The target is N-alpha-acetyltransferase 60 from Agaricales.

Target sequence: MPDPPDILIRSLTSADVAKVRELHDLVLPLKYPTSFFVQLLLQSDRVCLAAYGSANPTSPIAFISASLRQPVRSQGFHDGDQRLRETKDSPHIEILTLGVLPAYQHRGLARLLIRRVYERLQEPSHKPRDQSDGTLLQANVATSNIPALTFYERMGMRIASDVIHNLYRSCRYGSRDGYLVAGVVYF

Starting minibinder sequence: SMEELLELLKSPETKEMLARKIKKKLGGLTMEQIREAVQEVADNAGEDPEWAAQFAKDALAPN

Co-folded model of the target and the binder:
């Protein structure tokens, strides 16, 4: 899917860190330390993409950070989900952060960013995905982050764990608890 | 090994060596920002040693 004509999506560079970190602070309830962004830039199995509008091409309006995970058969998924079992040999994508400025929400940008992460992580394999199965996505979401839970539900994902106590080192929500959200998504 | 990687986070000298290796890879960050990142990893290595070891490993890896 091509980018919308007034939106540019590109990979994070070290020069982008300050503004992308600032956007994380603005739209997410957690503070992400400098080490998080350094790790994103250092690891080849991680990717961070940022979106920019043509009106302000130096100020990001959205971001995603993600990692390609090896299939993990013992992650606290509920075993009754047949679609999760069908994708256990496929690569799993963990969404680490995802955010969109309020003024740019509800335009499909978050879903587009997820698709672009999927495409970006496929390139190093040089192997086309010819399986008709979907892709397992997962994310940790603060229990009080209702907008994120709603978004992932609309993507076809669901809460896949009991409450994970103290999942976050700190959280401005007042609770450090989270859920694993997971599901099979077709691109 | 994980134990060897974690040892790199314990002394000022090895933390500075890690920071310099990171600076060569990530020239858009200042040394101060990178030292902060290394110290953040070191401060939290007890809670998440696998993450901390992976950070050190990635800093040392060839490009």

Nothing here was measured: the structures and the effects on binding all come from computational prediction.

With A37V+E40Y+D48S, the binder is expected to bind far less tightly than the starting design, our initial reference. In that design, binder A37 sits against target T34, S35 and V38, while binder E40, on the same helix, lies against P33 and hydrogen-bonds to the side chain and backbone of S35. Binder D48 has no steady contact. The variant cannot be placed reliably, so crowding at 37 and lost hydrogen bonds at 40 are only inferences.

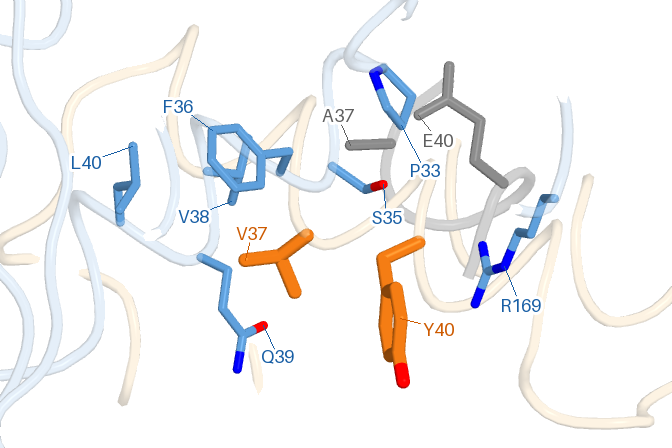
E40Y and A37V near target P33, S35 and V38, with the variant laid onto the earlier pose, old side chains gray, new ones orange and target residues blue. The close-ups each come from a single predicted structure, whose polar contacts are dashed; the text goes by what most predictions agree on, which may be fewer bonds.

Against the target, the L26K+G28Y+E40N+Q54R variant is predicted to perform far worse than the reference. The binder's loop residue L26 normally rests on a hydrophobic patch formed by target V38, L41 and L42. The variant docks differently, with K26 hydrogen-bonding to the target backbone at L40, Q43 and R46. Binder Y28 meets target S11 in place of glycine's backbone bond to S14, N40 loses the bonds to S35, and R54 has no steady partner. A charge is plausibly unwelcome on that patch, though its effect is not isolated.

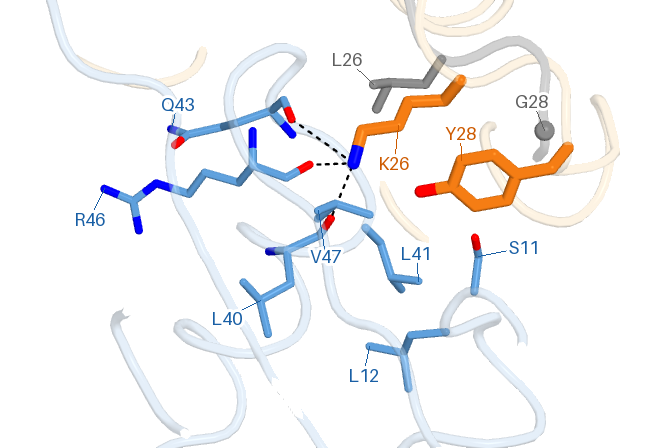
L26K and G28Y near target S11, L40, Q43 and R46, with the old binder laid onto the new pose.

For L26F+A37T+E40V, modelled binding worsens sharply. Again the pose changes: binder F26 only grazes target L42, T37 moves over to target L41 and L42, and V40 ends up against S14. Valine's side chain cannot hydrogen-bond as glutamate's does, so the binder's third helix may have lost what holds it in register.

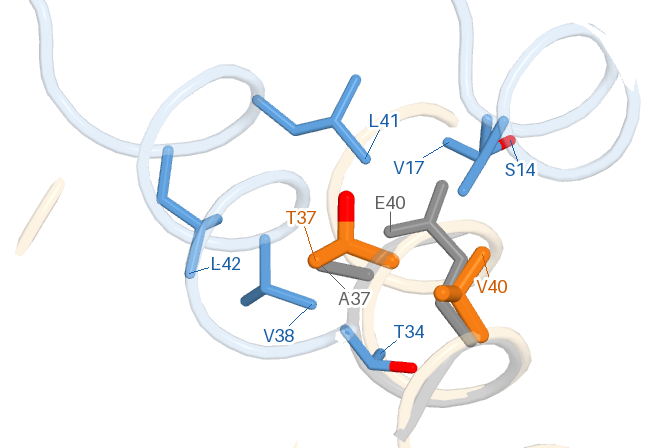
A37T and E40V near target S14, V38, L41 and L42, with the old binder laid onto the new pose.

Introduced into the reference, G27A+L29N+E40D+D58N produces a large predicted loss in binding. In the binder's loop, L29 gives up its hydrophobic contact with target V17, and the asparagine hydrogen-bonds to S14 instead. Binder A27 has no steady contact, and G28 loses its backbone bond to S14. The shorter D40 keeps the bond to the side chain of target S35 but not to its backbone, and N58 stays against target L42 and Q43 without bonding to Q43. These losses may add up.

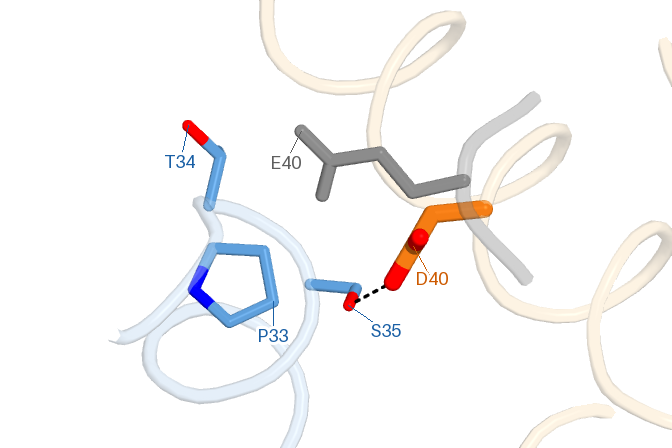
E40D beside target P33, T34 and S35.

On this prediction, L29F+D48F+D58S would make binding no different, so the reference stands. Binder F29 extends beyond target V17 to F37, V38 and L41, a surface well suited to an aromatic ring, while F48 merely brushes R169. Against that, the hydrogen bonds from binder D58 to target Q43 and from binder G28 to target S14 disappear. Extra packing may be offsetting lost polar contacts.

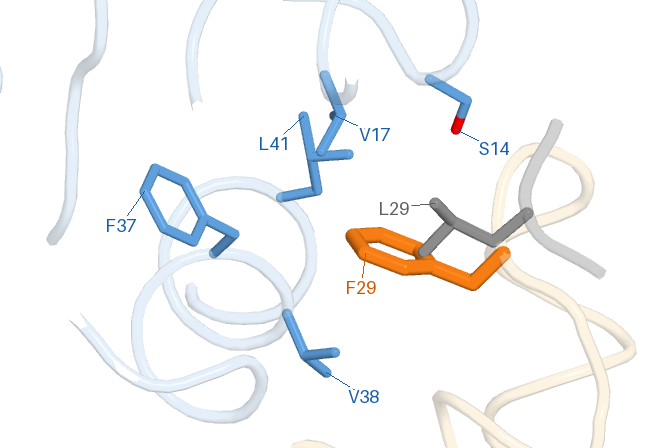
L29F among target V17, F37, V38 and L41.

With A37L+E47G+D48E, the binder is expected to bind much less tightly. No dependable pose emerges. Binder E47 only skims target R169 in the reference and D48 has no steady partner, so suspicion falls on position 37, where leucine may not fit against target T34, S35 and V38. Glycine at 47 could also loosen the binder's third helix.

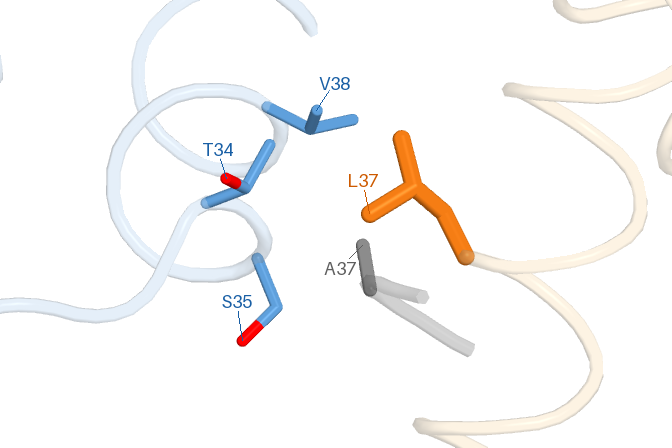
A37L beside target T34, S35 and V38.

The G28H+E40Q+Q54Y variant is predicted to perform worse than the reference. Binder H28 hydrogen-bonds to target S14 and touches A15, Q40 bonds to S35 and the backbone of T34 and S35, and Y54 stays at the fringe of Q43. New hydrogen bonds even join binder E36 to target T34 and binder N44 to target R169. The contacts do not explain the loss, a reminder that added hydrogen bonds need not improve a design.

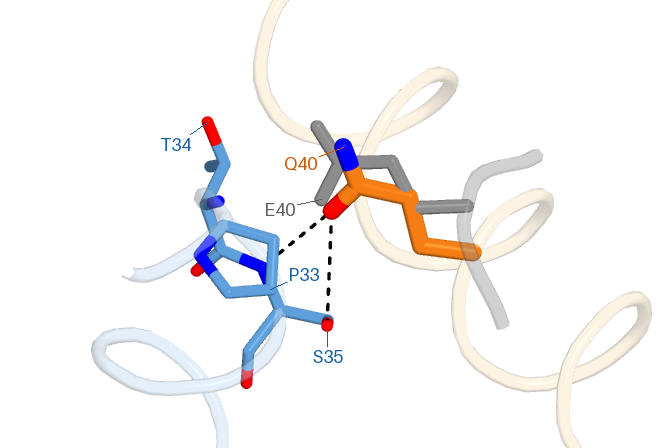
E40Q beside target P33, T34 and S35.

For I22L+E47D+W51Y, computed binding improves, and this variant becomes the reference. On the binder's fourth helix, W51 only grazes target S35 and Q39, whereas Y51 settles against Q39. Elsewhere contacts recede: binder L22 keeps target L42 but not V38, D47 leaves R169, and D58 no longer lies against Q43. The smaller ring may fit better beside the glutamine, but the credit belongs to the three mutations together.

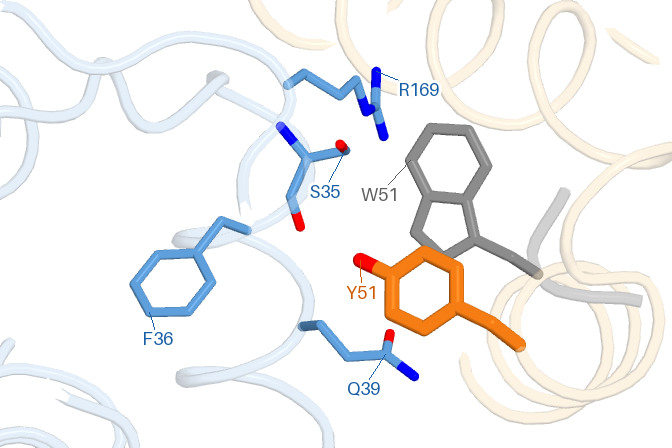
W51Y near target S35, F36, Q39 and R169.

Introduced into this new reference, L29H+K57R+A59E produces a steep loss in predicted binding. The variant finds no convincing placement. Histidine puts a polar ring where binder L29 meets target V17, which probably suits that nonpolar spot poorly. Binder K57 and A59 have no steady target contact, though a charge at 59 might disturb the binder's own fold.

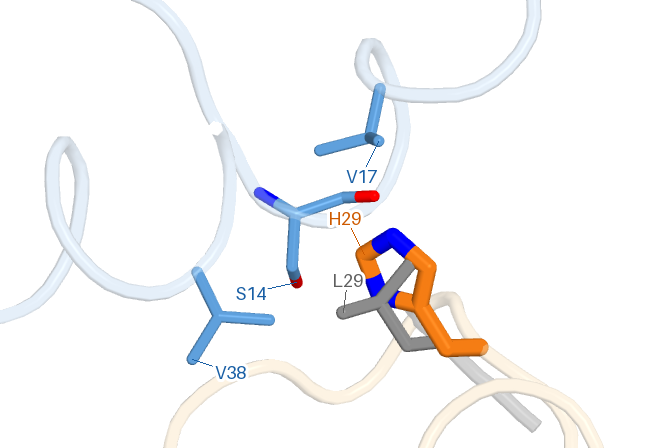
L29H near target S14, V17 and V38, with the variant laid onto the earlier pose.

As modelled, L5I+L22K+G27F would make binding far weaker. With no trustworthy pose, we have only the old contacts to go on. Lysine brings a charge to where binder L22 meets target L42, and phenylalanine replaces a loop glycine that lightly touches target S14. Either could be costly, while binder L5 has no steady contact to lose.

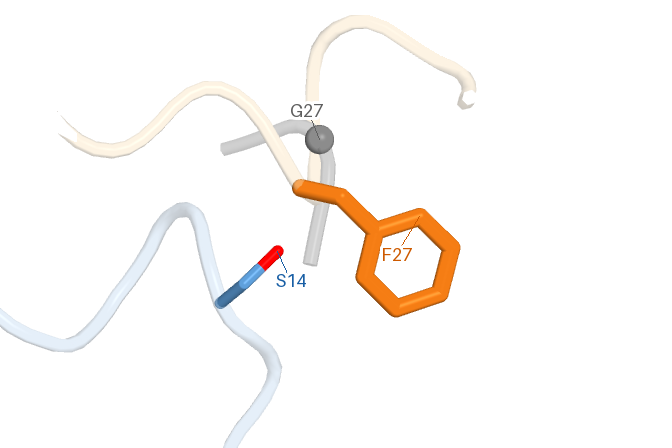
G27F near target S14, with the variant laid onto the earlier pose.

With E36P+E50S+Q54W+D58S, the binder is expected to bind far less tightly. Binder W54 gains packing against target L42 and Q43, but S58 now scarcely reaches L42. Position 50 stays out of contact, and P36 loses glutamate's light touch on target R21 and T34. Since D58S also occurs in an earlier neutral variant, I would sooner suspect the proline, which could distort the helix right beside binder A37.

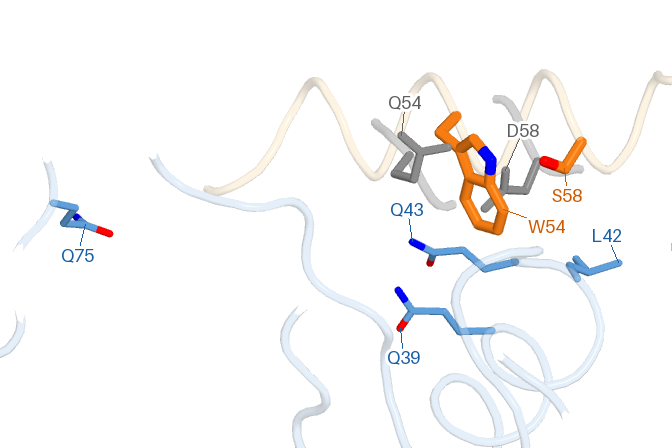
Q54W and D58S near target Q39, L42 and Q43.

Against the target, the L29S+N44Q+F55W+K57F variant is predicted to perform much worse than the reference. Binder S29 trades packing against target V17 for a hydrogen bond to the S14 backbone. Binder W55 keeps target V38 and Q39 and adds a bond to the S35 backbone, while Q44 remains marginal and F57 makes no steady contact. Binder E36 also gains a salt bridge to target R21, and D58 regains Q43. Losing the hydrophobic residue at 29 may outweigh all this, consistent with the asparagine and histidine variants.

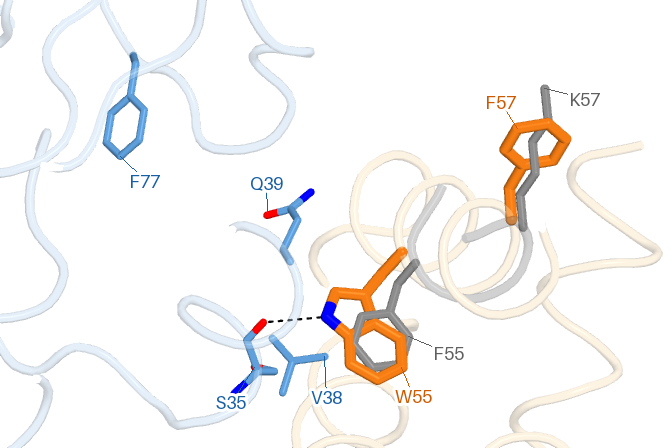
F55W and K57F near target S35, V38 and Q39.

For E40D+Y51F+F55Y+D58E, predicted binding worsens. In the reference, binder E40 hydrogen-bonds to the target's S35 side chain and the backbone of T34 and S35; D40 merely rests against S35. Binder F51, Y55 and E58 keep their predecessors' contacts, with Y55 adding S35. Target T34 and S35 begin a helix, where exposed backbone amides welcome a carboxylate, and aspartate is probably too short to cap it.

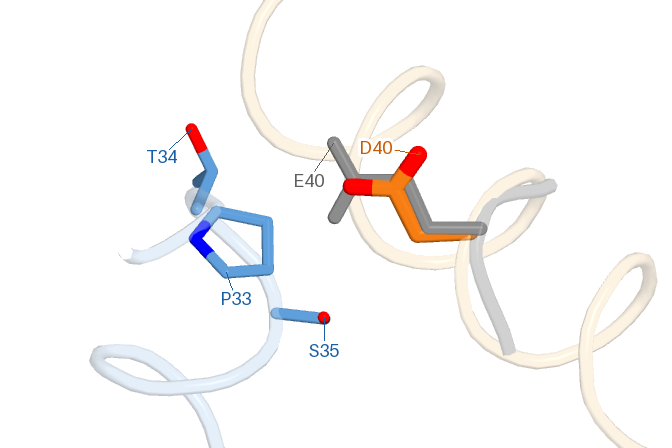
E40D near target P33, T34 and S35.

Introduced into the reference, M2I+G27P+Q33E+D58N produces a predicted gain in binding, and all four mutations are carried forward. The contacts do not say why. Binder I2 stays off the target, P27 and E33 only brush target S14 and T34 respectively, and N58 lies against L42 just as aspartate does. Proline might stiffen the loop between binder L26 and L29 in a useful shape, but that is conjecture.

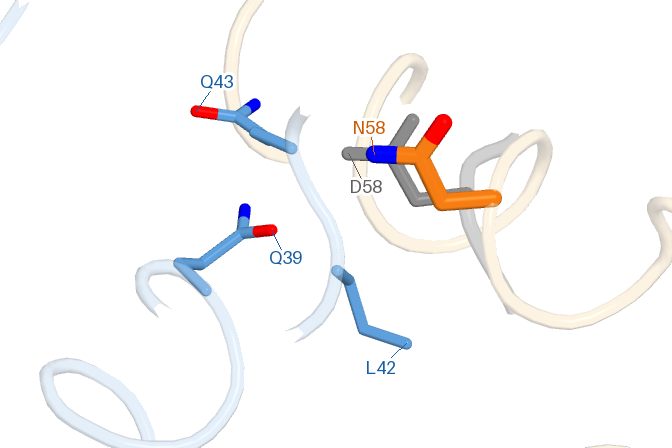
D58N beside target Q39, L42 and Q43.

On this prediction, L26Y+E40M+D47S+F55Y would make binding far weaker than in the updated reference. The variant has no reliable docking position. Methionine cannot reproduce the hydrogen bonds of binder E40 to target T34 and S35, and tyrosine may be too bulky where binder L26 fits against S14, V38, L41 and L42. F55Y adds a hydroxyl near target V38 and Q39, while D47S changes a residue without steady contact.

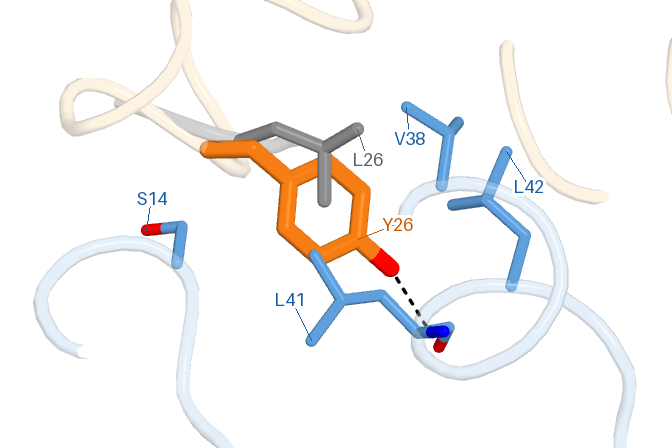
L26Y among target S14, V38, L41 and L42.

With E7S+P12E+E13K, the binder is expected to bind about as tightly as the reference, which is retained. These positions in the binder's first two helices make no steady target contact before or after, which probably explains why even a charge reversal is tolerated.

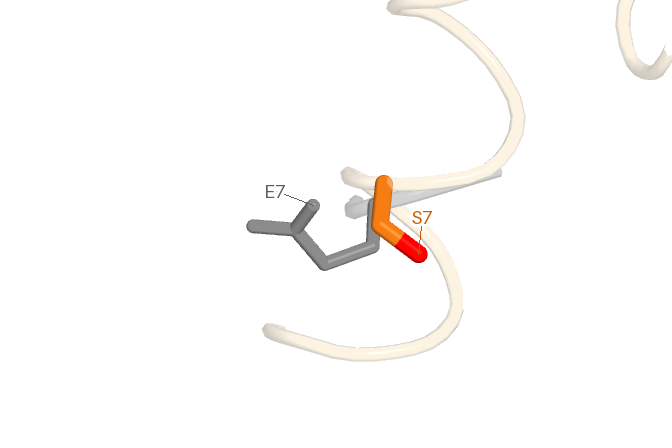
E7S, with no target residue close enough to be drawn.

The E7S+A56L+A61E variant is predicted to perform on a par with the reference and is not adopted. None of the mutated residues, in the binder's first helix, fourth helix and tail, engages the target steadily in either form. Binder Q54 gains some packing against target Q43, to no evident benefit.

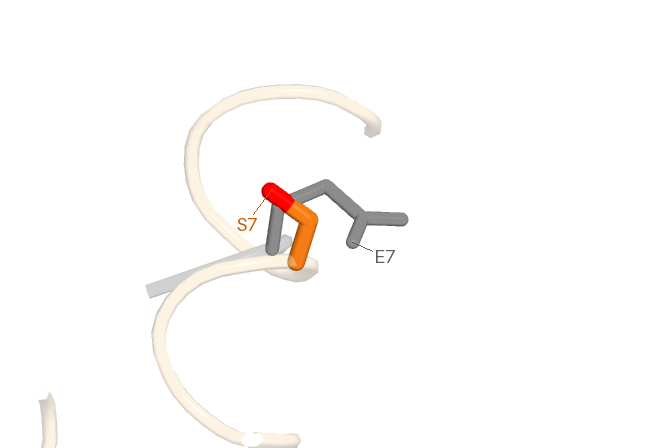
E7S in this variant, again with no target residue near enough to show.

The best design overall therefore combines I22L+E47D+W51Y with M2I+G27P+Q33E+D58N. It is predicted to bind better than the starting design, and its interface is modelled with confidence.

Final sequence: SIEELLELLKSPETKEMLARKLKKKLPGLTMEEIREAVQEVADNAGDDPEYAAQFAKNALAPN

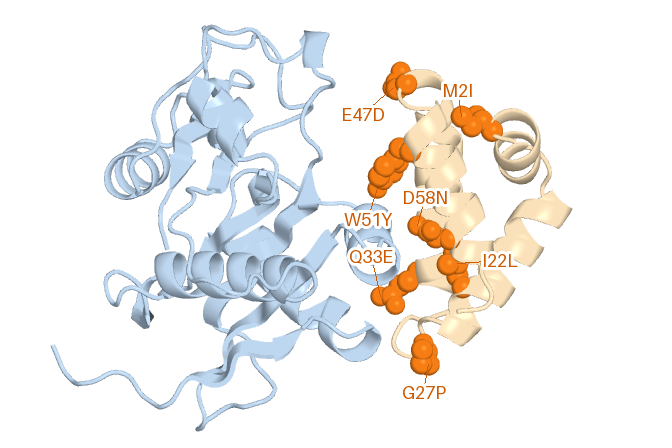
The whole final complex, with the target pale blue, the binder pale orange and side chains that differ from the start as orange spheres.

The predictions favor a binder that covers the target's hydrophobic surface at V17, V38, L41 and L42 and caps the helix beginning at T34 and S35. On the binder, that means an aliphatic residue at 22, leucine at 26, and leucine or perhaps phenylalanine at 29, with G28 offering its backbone to target S14. The third helix does best with a small alanine at 37 and a glutamate at 40, long enough to reach the target backbone; every variant that replaces either fares worse. The fourth helix completes the interface with Y51 against target Q39, F55 against V38 and Q39, and N58 against L42, where a negative charge appears unnecessary.

Because the mutations always come in groups, these preferences are inferences. With that caution, the predictions argue against lysine at binder positions 22 or 26, aromatic rings at 26 or 28, polar residues at 29, added bulk at 37, and tyrosine or tryptophan at 55. Above all, they favor keeping the hydrophobic contacts and the glutamate cap over trading either for new hydrogen bonds elsewhere.